Designing a minibinder against HypA

The target is hydrogenase maturation factor HypA from an unclassified Candidatus Bathyarchaeota, possibly a single domain of it.

Target sequence: MTLAAYMHELSMASNIIDIAIQEAKKRNATSVFEVNLVVGKYSMLGLVQLRYCYDLLIKNTLLENSKLNMEHEDGKIHCDKCKYEGPIQLKDDPEYHIIFPTLVCPKCGKPAEIISGRDCYIKSLRVKT

Starting binder sequence: QEVEILSDGRLRLRPRRLNRLDAAPETEEGLRRMIELQRFFAKLMAESVSSEEDEAEFLRAFATFQKNHPGDITEEDIREFAARFLERKAAQ

Computed backbone of the complex, before any changes:
């Protein structure tokens, strides 16, 4: 059963596909076998949803029949105020009934910056030329 | 010939322009807004299509819409998209 697709995952999959096609074409590839992706744990991407969107959008493209491989990247926050650095904290939001990263320093309570684990990027492609 | 194209890990998935749907929000307010838009989108899609094939078509069309949309996507933009999608389906 397909969950309702999320706009974030759909947009990300579209960008992944565009970048992969562009890079493959630069190398005169005739097909792409694998797209190897690193997904930050706090990119707000559901991996099941991302794979669904990817599989949906590769039809009739250079990436048709390609395999999307995904690995996680852990996240960290940094607080400019107290110089805290550590793992991203999670909280339950009762109004939205979801668990998401807190954007505040657990030590001082001031806003903190996510310095890793928020991004998504292509690690490598495997192609046929 | 099979070739592996290695990246230094820096083929970043950047928003093409001002489309923020493909980037994690930087604030809690931004995150809540993204979730609200996603819930609105999911509700509208469920009201607009009923089969897996139509859902796939809706999503593919929306992917093109959001790629070409200047600036942030609003609920009104999604409503207009869905209305146009339904008009095209009815014309088939």
């Amino acid at each position: 059963m397909t969950l309702a697709a999320y706009m974030h995952e759909l947009s990300m999959a579209s960008n992944i596909i565009d970048i992969a096609i562009q890079e493959a074409k630069k190398r005169n590839a005739t097909s792409v076998f694998e797209v190897n992706l690193v997904v930050g744990k706090y990119s707000m991407l559901g991996l099941v949803q991302l794979r669904y969107c990817y599989d949906l959008l590769i039809k009739n493209t250079l990436l048709e029949n390609s395999k999307l491989n995904m690995e996680h990247e852990d996240g960290k926050i940094h607080c400019d105020k107290c110089k805290y650095e550590g793992p991203i904290q999670l909280k339950d939001d009762p109004e939205y009934h979801i668990i998401f990263p807190t954007l505040v320093c657990p030590k001082c309570g001031k806003p903190a910056e996510i310095i890793s684990g928020r991004d998504c990027y292509i690690k490598s492609l495997r192609v046929k030329t | 010939q099979e070739v592996e194209i290695l990246s230094d890990g820096r083929l970043r998935l950047r928003p093409r322009r001002l489309n923020r749907l493909d980037a994690a929000p930087e604030t809690e307010e931004g995150l809540r807004r993204m979730i609200e838009l996603q819930r609105f989108f999911a509700k509208l899609m469920a009201e607009s299509v009923s089969s897996e094939e139509d859902e796939a078509e809706f999503l593919r069309a929306f992917a093109t819409f959001q790629k070409n949309h200047p600036g942030d996507i609003t609920e009104e933009d999604i409503r207009e998209f869905a209305a146009r999608f339904l008009e095209r389906k009815a014309a088939q």

All structures and effects on binding here are computed predictions, not measurements.

1. We begin with binder mutations E2R, S7A and D22V. Glu2 rests on target Phe33, Ser7 pairs backbones with target Lys123, and Asp22 contacts target Ser11, Met12 and Asn15. The combination is predicted to be harmless but no gain, so the start remains our parent sequence. Positions 2 and 7 let go and Val22 only grazes Met12, perhaps offset by new contacts elsewhere.

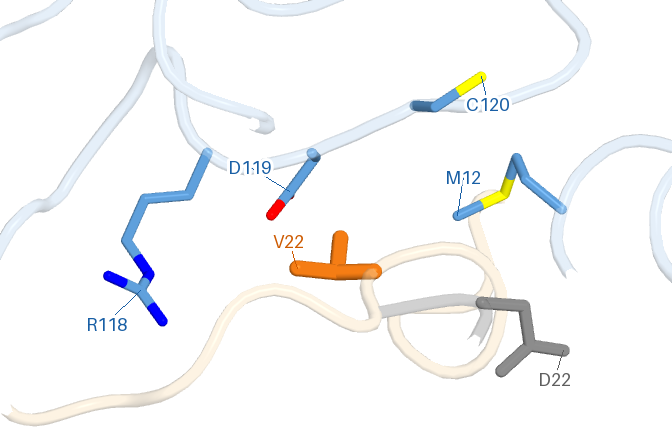
D22V near target Met12 and Arg118, old binder overlaid on the new pose, with the old side chain gray, the new orange and target residues blue. Here and below, any dashes link polar atoms that lie close in one sampled model; the description keeps to bonds found in a majority of the models.

2. Next come F41L, L59K and K67Y. On the target, Phe41 meets Met7, Leu59 meets Leu10, Tyr52 and Leu56, and Lys67 forms a salt bridge with Asp18. This design is predicted to be very harmful, and we keep the parent sequence. No reliable pose emerges, though a charge on that hydrophobic patch is a plausible cause.

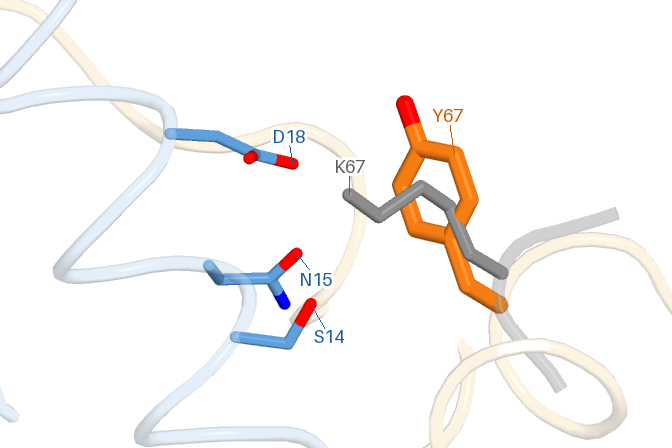
K67Y overlaid on the earlier pose, beside target Ser14, Asn15 and Asp18.

3. Now take S7E, A24V and L37V, whose original residues touch target Lys123, Ser43 and Met7, respectively. Together they are predicted to be helpful, and this becomes the parent sequence. The pose shifts: Glu7 loses its contact, Val37 keeps Met7, and Val24 adds target Met44 and a backbone hydrogen bond to target Arg118. Valine may fill that spot better than alanine, but its contribution is not isolated.

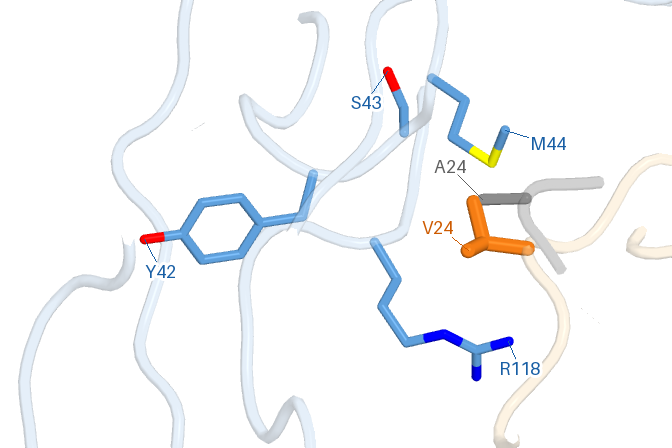
A24V with target Tyr42, Ser43, Met44 and Arg118.

4. Consider R20P, A23F and Q38K. Arg20 sits near the like-charged target Arg118, Ala23 has no lasting contact, and Gln38 in helix 2 brushes target His8 and its surroundings. The set is predicted to be harmful and is dropped. Yet Phe23 gains His8, and Lys38 bonds to His8 and target Glu9. Binder Glu28 does lose target Leu103, but the contacts give no clear explanation.

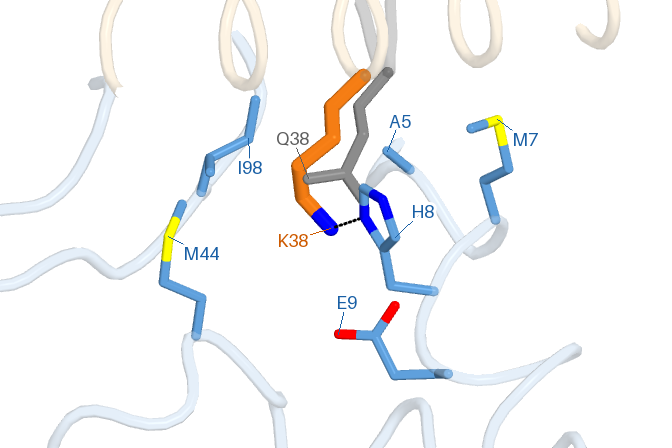
Q38K with target Ala5, His8, Glu9 and Ile98.

5. With L13E, L18M and E28K, we change Leu13 on target Glu23 and Leu125, Leu18 on target Ile19 and Cys120 through Ile122, and Glu28 on target Leu103. Predicted to be harmful, this design is set aside. Both helix 1 positions disengage as the pose moves, while Lys28 reaches target Phe100. Lost hydrophobic packing may be the cost.

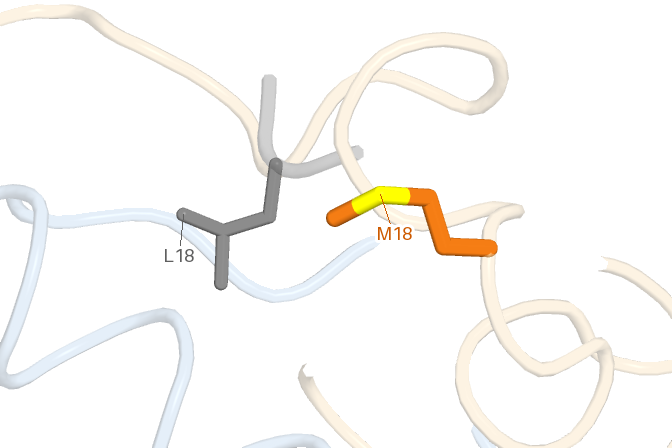
L18M, old binder overlaid on the new pose, with no target residue near enough to draw.

6. What about R10Q, R60L and F62Y? Arg10 lies against target Arg126, Arg60 against target Leu56, and Phe62 against target Met7 and Leu10. The trio is predicted to be harmful, so the parent sequence stands. Gln10 hydrogen-bonds to Arg126, and the other two keep their partners. The damage may be indirect, since binder Arg39 loses its salt bridge to target Asp93.

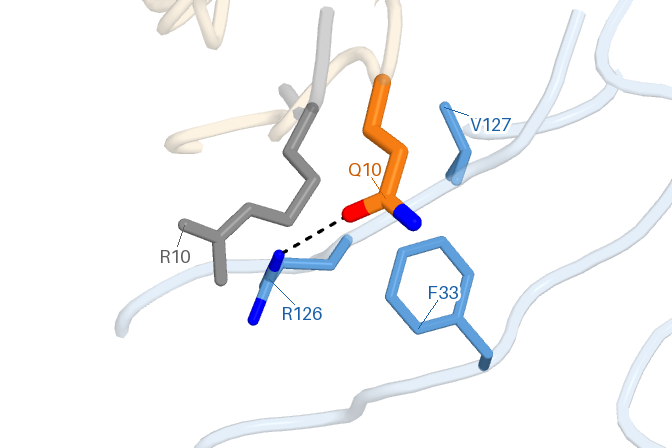
R10Q with target Phe33, Arg126 and Val127.

7. The next design carries L11V, R16K and A63T. Leu11 contacts target Arg27, Leu125 and Val127, Arg16 pairs with target Glu23, and Ala63 touches target Leu10 and Leu57. It is predicted to be harmful and is not kept. Val11 moves its backbone bond from Leu125 to Val127, Lys16 loses the salt bridge, and Thr63 retains only Leu57. Even modest substitutions seem able to loosen the fit.

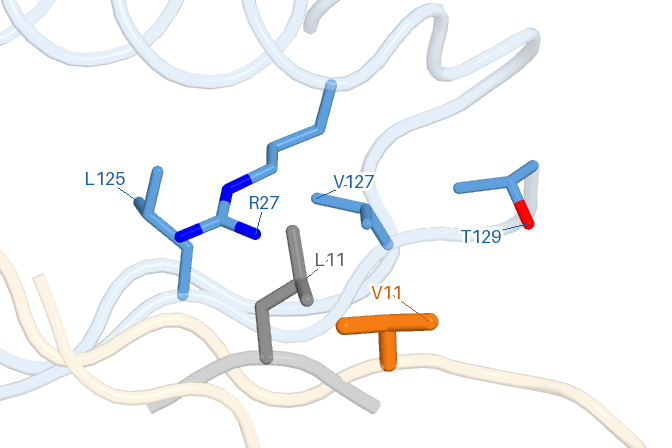
L11V with target Arg27, Leu125, Val127 and Thr129.

8. Turn to L18N, R39A and L59R. Leu18 lies by target Ile19, Arg39 engages target Asp93 and Tyr96, and Leu59 covers the patch around target Leu10. These mutations are predicted to be severely harmful, and we discard them. The binder cannot be placed with confidence, plausibly because two hydrophobic anchors turn polar while a salt-bridging side chain disappears.

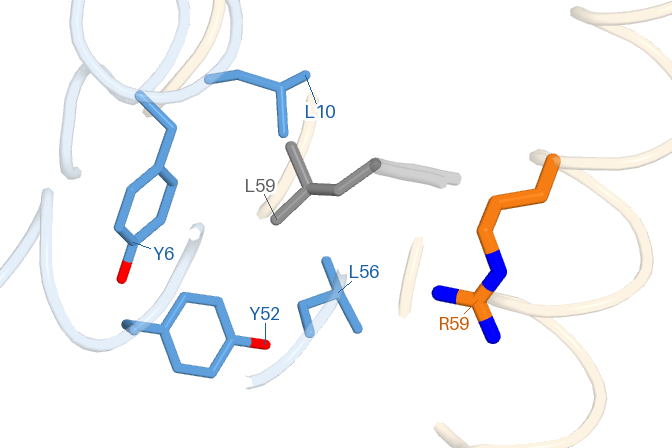
L59R overlaid on the earlier pose, with target Tyr6, Leu10, Tyr52 and Leu56.

9. Here we have L11D, P25I and M34L. Leu11 leans on target Arg27 and Val127, Pro25 skims target Met44, and Met34 meets target His8 and Met44. The effect is predicted to be harmful, leaving the parent sequence unchanged. In a shifted pose, Asp11 and Leu34 have no stable partners and Ile25 remains peripheral. Aspartate probably cannot replace leucine's packing, and leucine may lack methionine's reach.

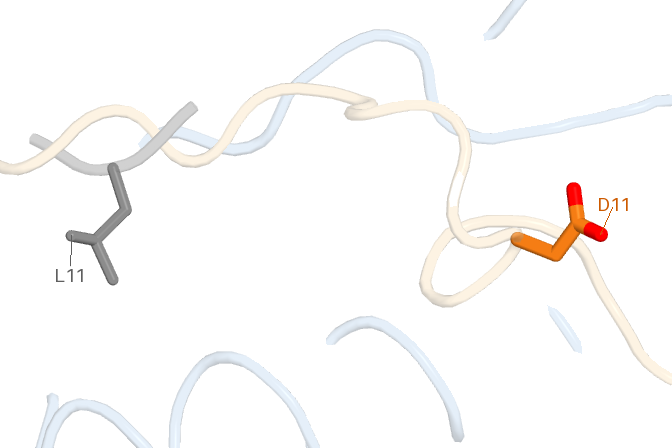
L11D, old binder overlaid on the new pose, with no target residue in drawing range.

10. Now try L13W, L59I and K67H. Leu13 touches target Glu23 and Leu125, Leu59 spans target Tyr6, Leu10, Tyr52 and Leu56, and Lys67 pairs with target Asp18. This is predicted to be very harmful and goes no further. The pose shifts and Trp13 finds broad packing around target Ile16, but Ile59 loses both tyrosines and His67 offers only a hydrogen bond. Shape, as well as hydrophobicity, may matter at position 59.

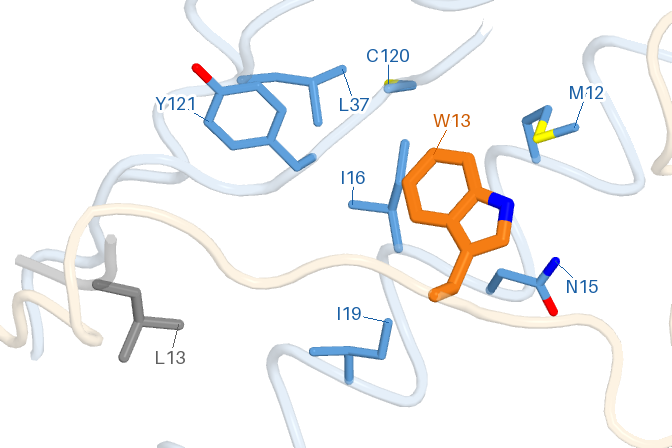
L13W, old binder overlaid on the new pose, with target Met12, Ile16, Ile19 and Cys120.

11. R39Q, F41L and A56S alter Arg39 on target Asp93 and Tyr96, Phe41 on target Met7, and Ala56, which grazes target Tyr52 and Leu56. They are predicted to be strongly harmful, so we retain the parent sequence. Gln39 keeps Tyr96 without the salt bridge, Leu41 still meets Met7, and Ser56 brushes Leu56. The missing charge or the smaller side chain at 41 could be responsible.

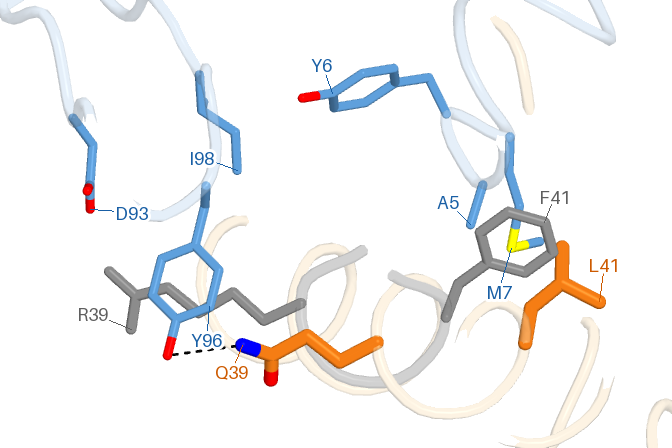
R39Q and F41L with target Tyr6, Met7, Asp93 and Tyr96.

12. We come to L13R, E26D and E55L. Leu13 rests on target Glu23 and Leu125, Glu26 forms a salt bridge with target Arg118, and Glu55 only skims the area around target Tyr52. The design is predicted to be helpful and takes over as parent sequence. The pose changes, with Arg13 on target Ile19, Asp26 losing the bridge, and Leu55 against Tyr52. Binder Phe41 also gains target Tyr6, so added nonpolar packing may outweigh the losses.

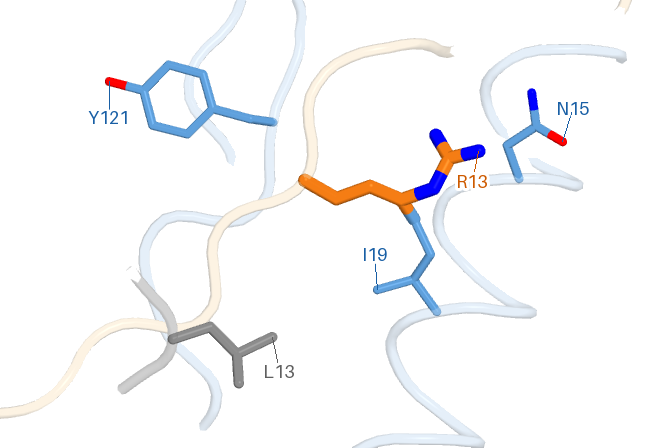
L13R, old binder overlaid on the new pose, with target Asn15, Ile19 and Tyr121.

13. Next are F41L, A42G and R60K. Phe41 now covers target Tyr6 and Met7, Ala42 touches target Ala5 and Tyr96, and Arg60 meets target Leu56. Predicted to be very harmful, the set is dropped. Lys60 keeps its partner, but Leu41 loses Tyr6 and Gly42 hardly reaches Tyr96. Smaller side chains probably leave gaps, and glycine may also weaken helix 2.

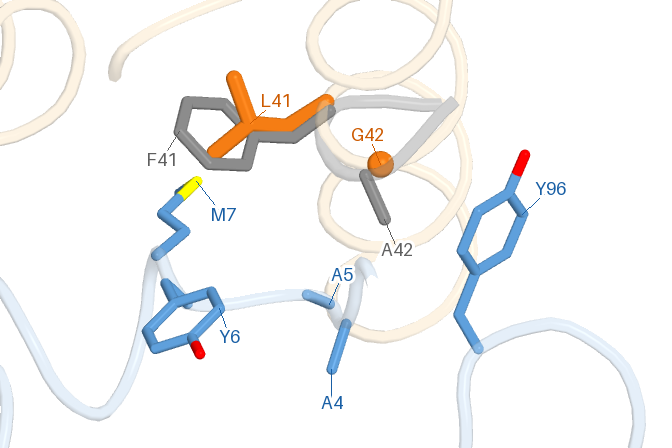
A42G and F41L with target Ala5, Tyr6, Met7 and Tyr96.

14. Take P15M, F41M and V49F. Pro15 has no lasting contact, Phe41 lies on target Tyr6 and Met7, and Val49 touches target Met1. The change is predicted to be harmless, about level with the parent sequence, which stays. Met15 gains target Ile19 and Tyr121, Met41 keeps only Met7, and Phe49 disengages. The gains and losses may simply cancel.

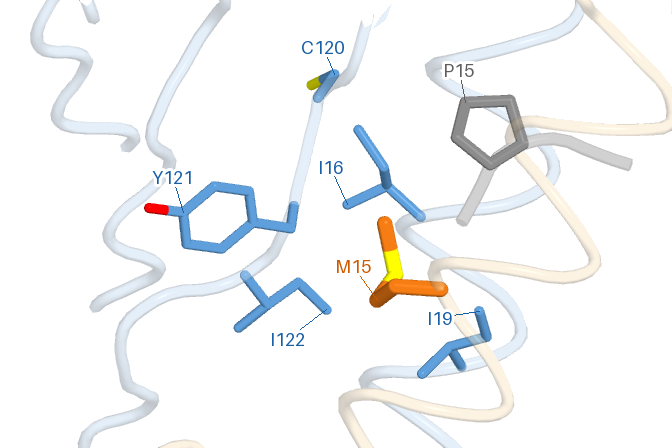
P15M, old binder overlaid on the new pose, with target Ile16, Ile19 and Tyr121.

15. In R39T, L59E and K67L, the outgoing Arg39 and Lys67 pair with target Asp93 and Asp18, while Leu59 sits on the target's Leu10 patch. This combination is predicted to be severely harmful and is not carried forward. There is no trustworthy pose to inspect. Removing two salt bridges while pointing a carboxylate at a hydrophobic surface is a likely explanation.

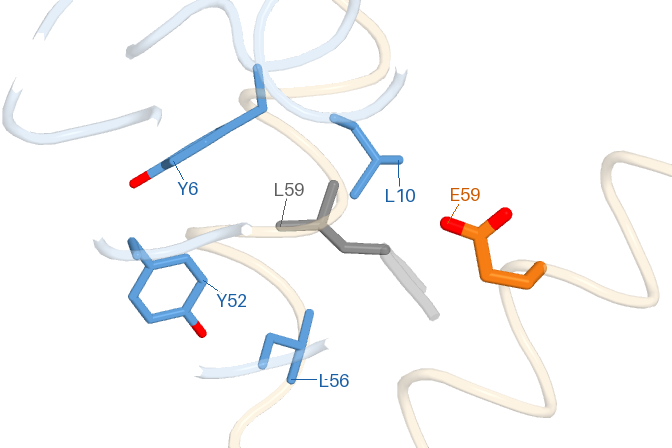
L59E overlaid on the earlier pose, with target Tyr6, Leu10, Tyr52 and Leu56.

16. Now for P15L, D22N and I35V. Pro15 lacks a steady partner, Asp22 hydrogen-bonds to target Ser11 and Asn15, and Ile35 meets target Ile98 and Phe100. These are predicted to be helpful, giving a new parent sequence. Leu15 nestles among target Met12, Asn15, Ile16, Ile19 and Tyr121, Asn22 bonds to target His8 and Ser11, and Val35 keeps both partners. Filling that largely hydrophobic site probably helps, although the mutations cannot be credited separately.

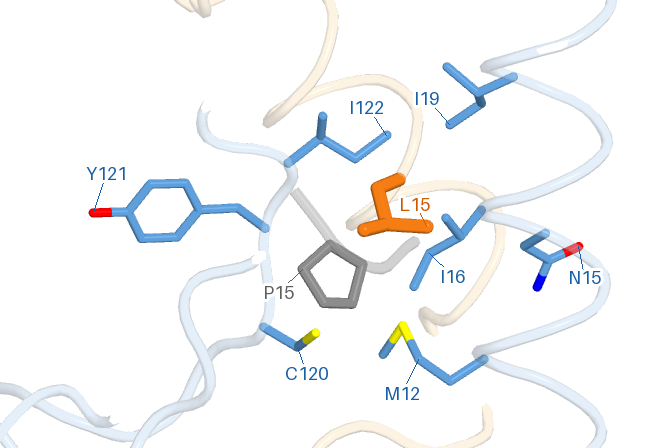
P15L, old binder overlaid on the new pose, with target Met12, Asn15, Ile16, Ile19 and Tyr121.

17. Consider L6W, L11H and R39M. Leu6 grazes target Lys123 and Ser124, Leu11 rests on target Glu23, and Arg39 bridges to target Asp93 and Glu95. The result is predicted to be harmful, and the parent sequence holds. Trp6 packs more fully and His11 hydrogen-bonds to Glu23. Met39 preserves arginine's packing but neither salt bridge, again suggesting that the charge matters.

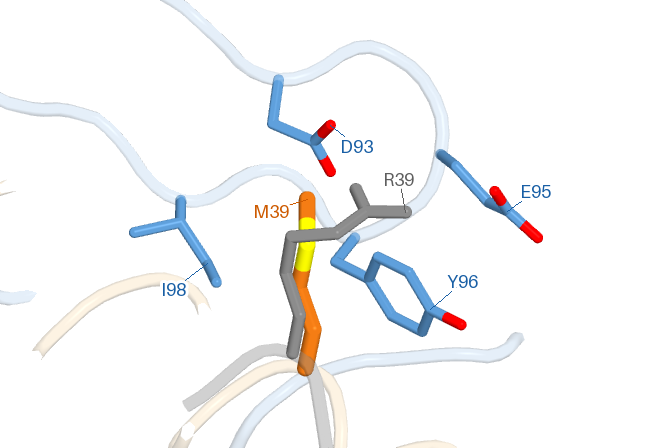
R39M with target Asp93, Glu95, Tyr96 and Ile98.

18. Then we have I5Q, V49W and S51L. Ile5 pairs backbones with target Leu125 and also contacts target Glu23, Arg27 and Val127, while Val49 and, faintly, Ser51 touch target Met1. This design is predicted to be very harmful and is discarded. Gln5 moves to target Ser124, Trp49 only brushes Met1, and Leu51 disengages. The binder's strand slips in register, possibly for lack of its hydrophobic anchor.

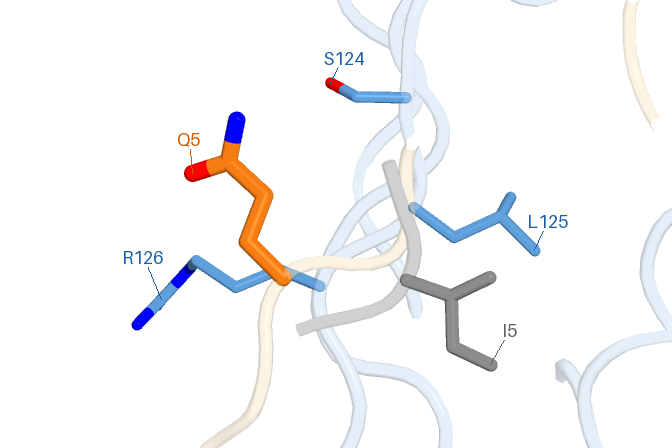
I5Q, old binder overlaid on the new pose, with target Ser124, Leu125 and Arg126.

19. E2N, L15F and L55Y replace Glu2 on target Phe33, Leu15 in the site around target Ile16, and Leu55 on target Tyr52. They are predicted to be harmful, so we keep the parent sequence. Asn2 makes only glancing contact, Phe15 trades target Met12 and Asn15 for Cys120 and Ile122, and Tyr55 turns to target Met1. The aromatic rings may fit less well than the leucines.

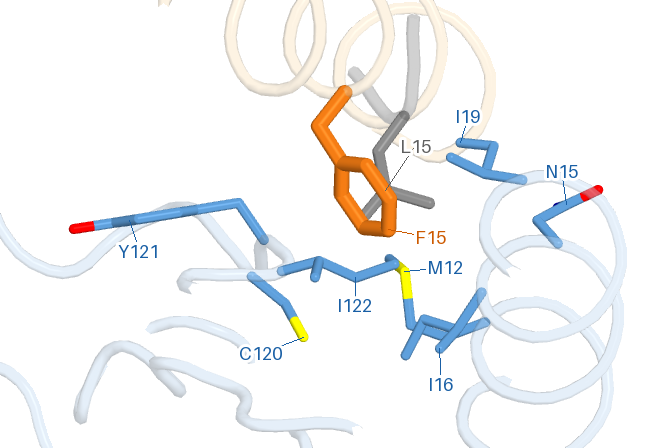
L15F with target Met12, Asn15, Ile16, Cys120 and Ile122.

The best overall is design 16, predicted to bind far better than the start, with a confidently modelled interface. It carries S7E, L13R, P15L, D22N, A24V, E26D, I35V, L37V and E55L.

Final binder sequence: QEVEILEDGRLRRRLRRLNRLNAVPDTEEGLRRMVEVQRFFAKLMAESVSSEEDLAEFLRAFATFQKNHPGDITEEDIREFAARFLERKAAQ

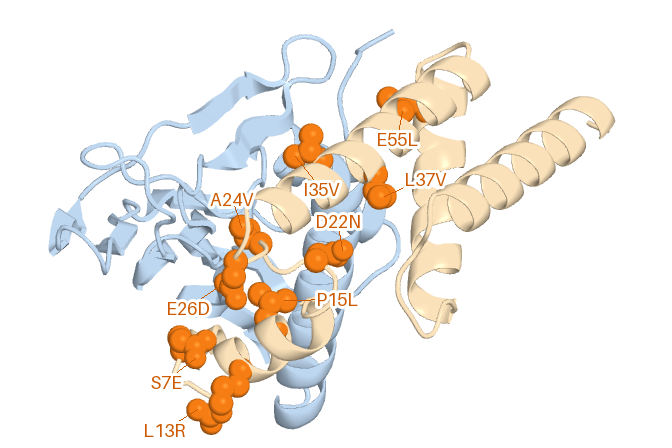
The whole final complex, target pale blue and binder pale orange, with side chains that differ from the start as orange spheres.

So what does HypA want? Mutations always come in threes here, so preferences at single positions are inferences. The predictions favor well-fitted hydrophobic side chains on the binder: Leu59 on target Tyr6, Leu10, Tyr52 and Leu56, Leu55 beside it, Leu15 around target Ile16 and Ile19, and Val24 by target Met44. They favor Ile5 on the strand that pairs with the target, and Leu11 against target Glu23. Binder Phe41 and Ala42 suit the target's N-terminal stretch, though methionine at 41 appears tolerable.

The predictions also favor positive charges facing the target's acids, with binder Arg39 at Asp93 and Glu95 and binder Lys67 at Asp18. They argue against a charge or isoleucine at binder position 59, leucine at 41, glycine at 42, glutamine at 5 and an uncharged residue at 39.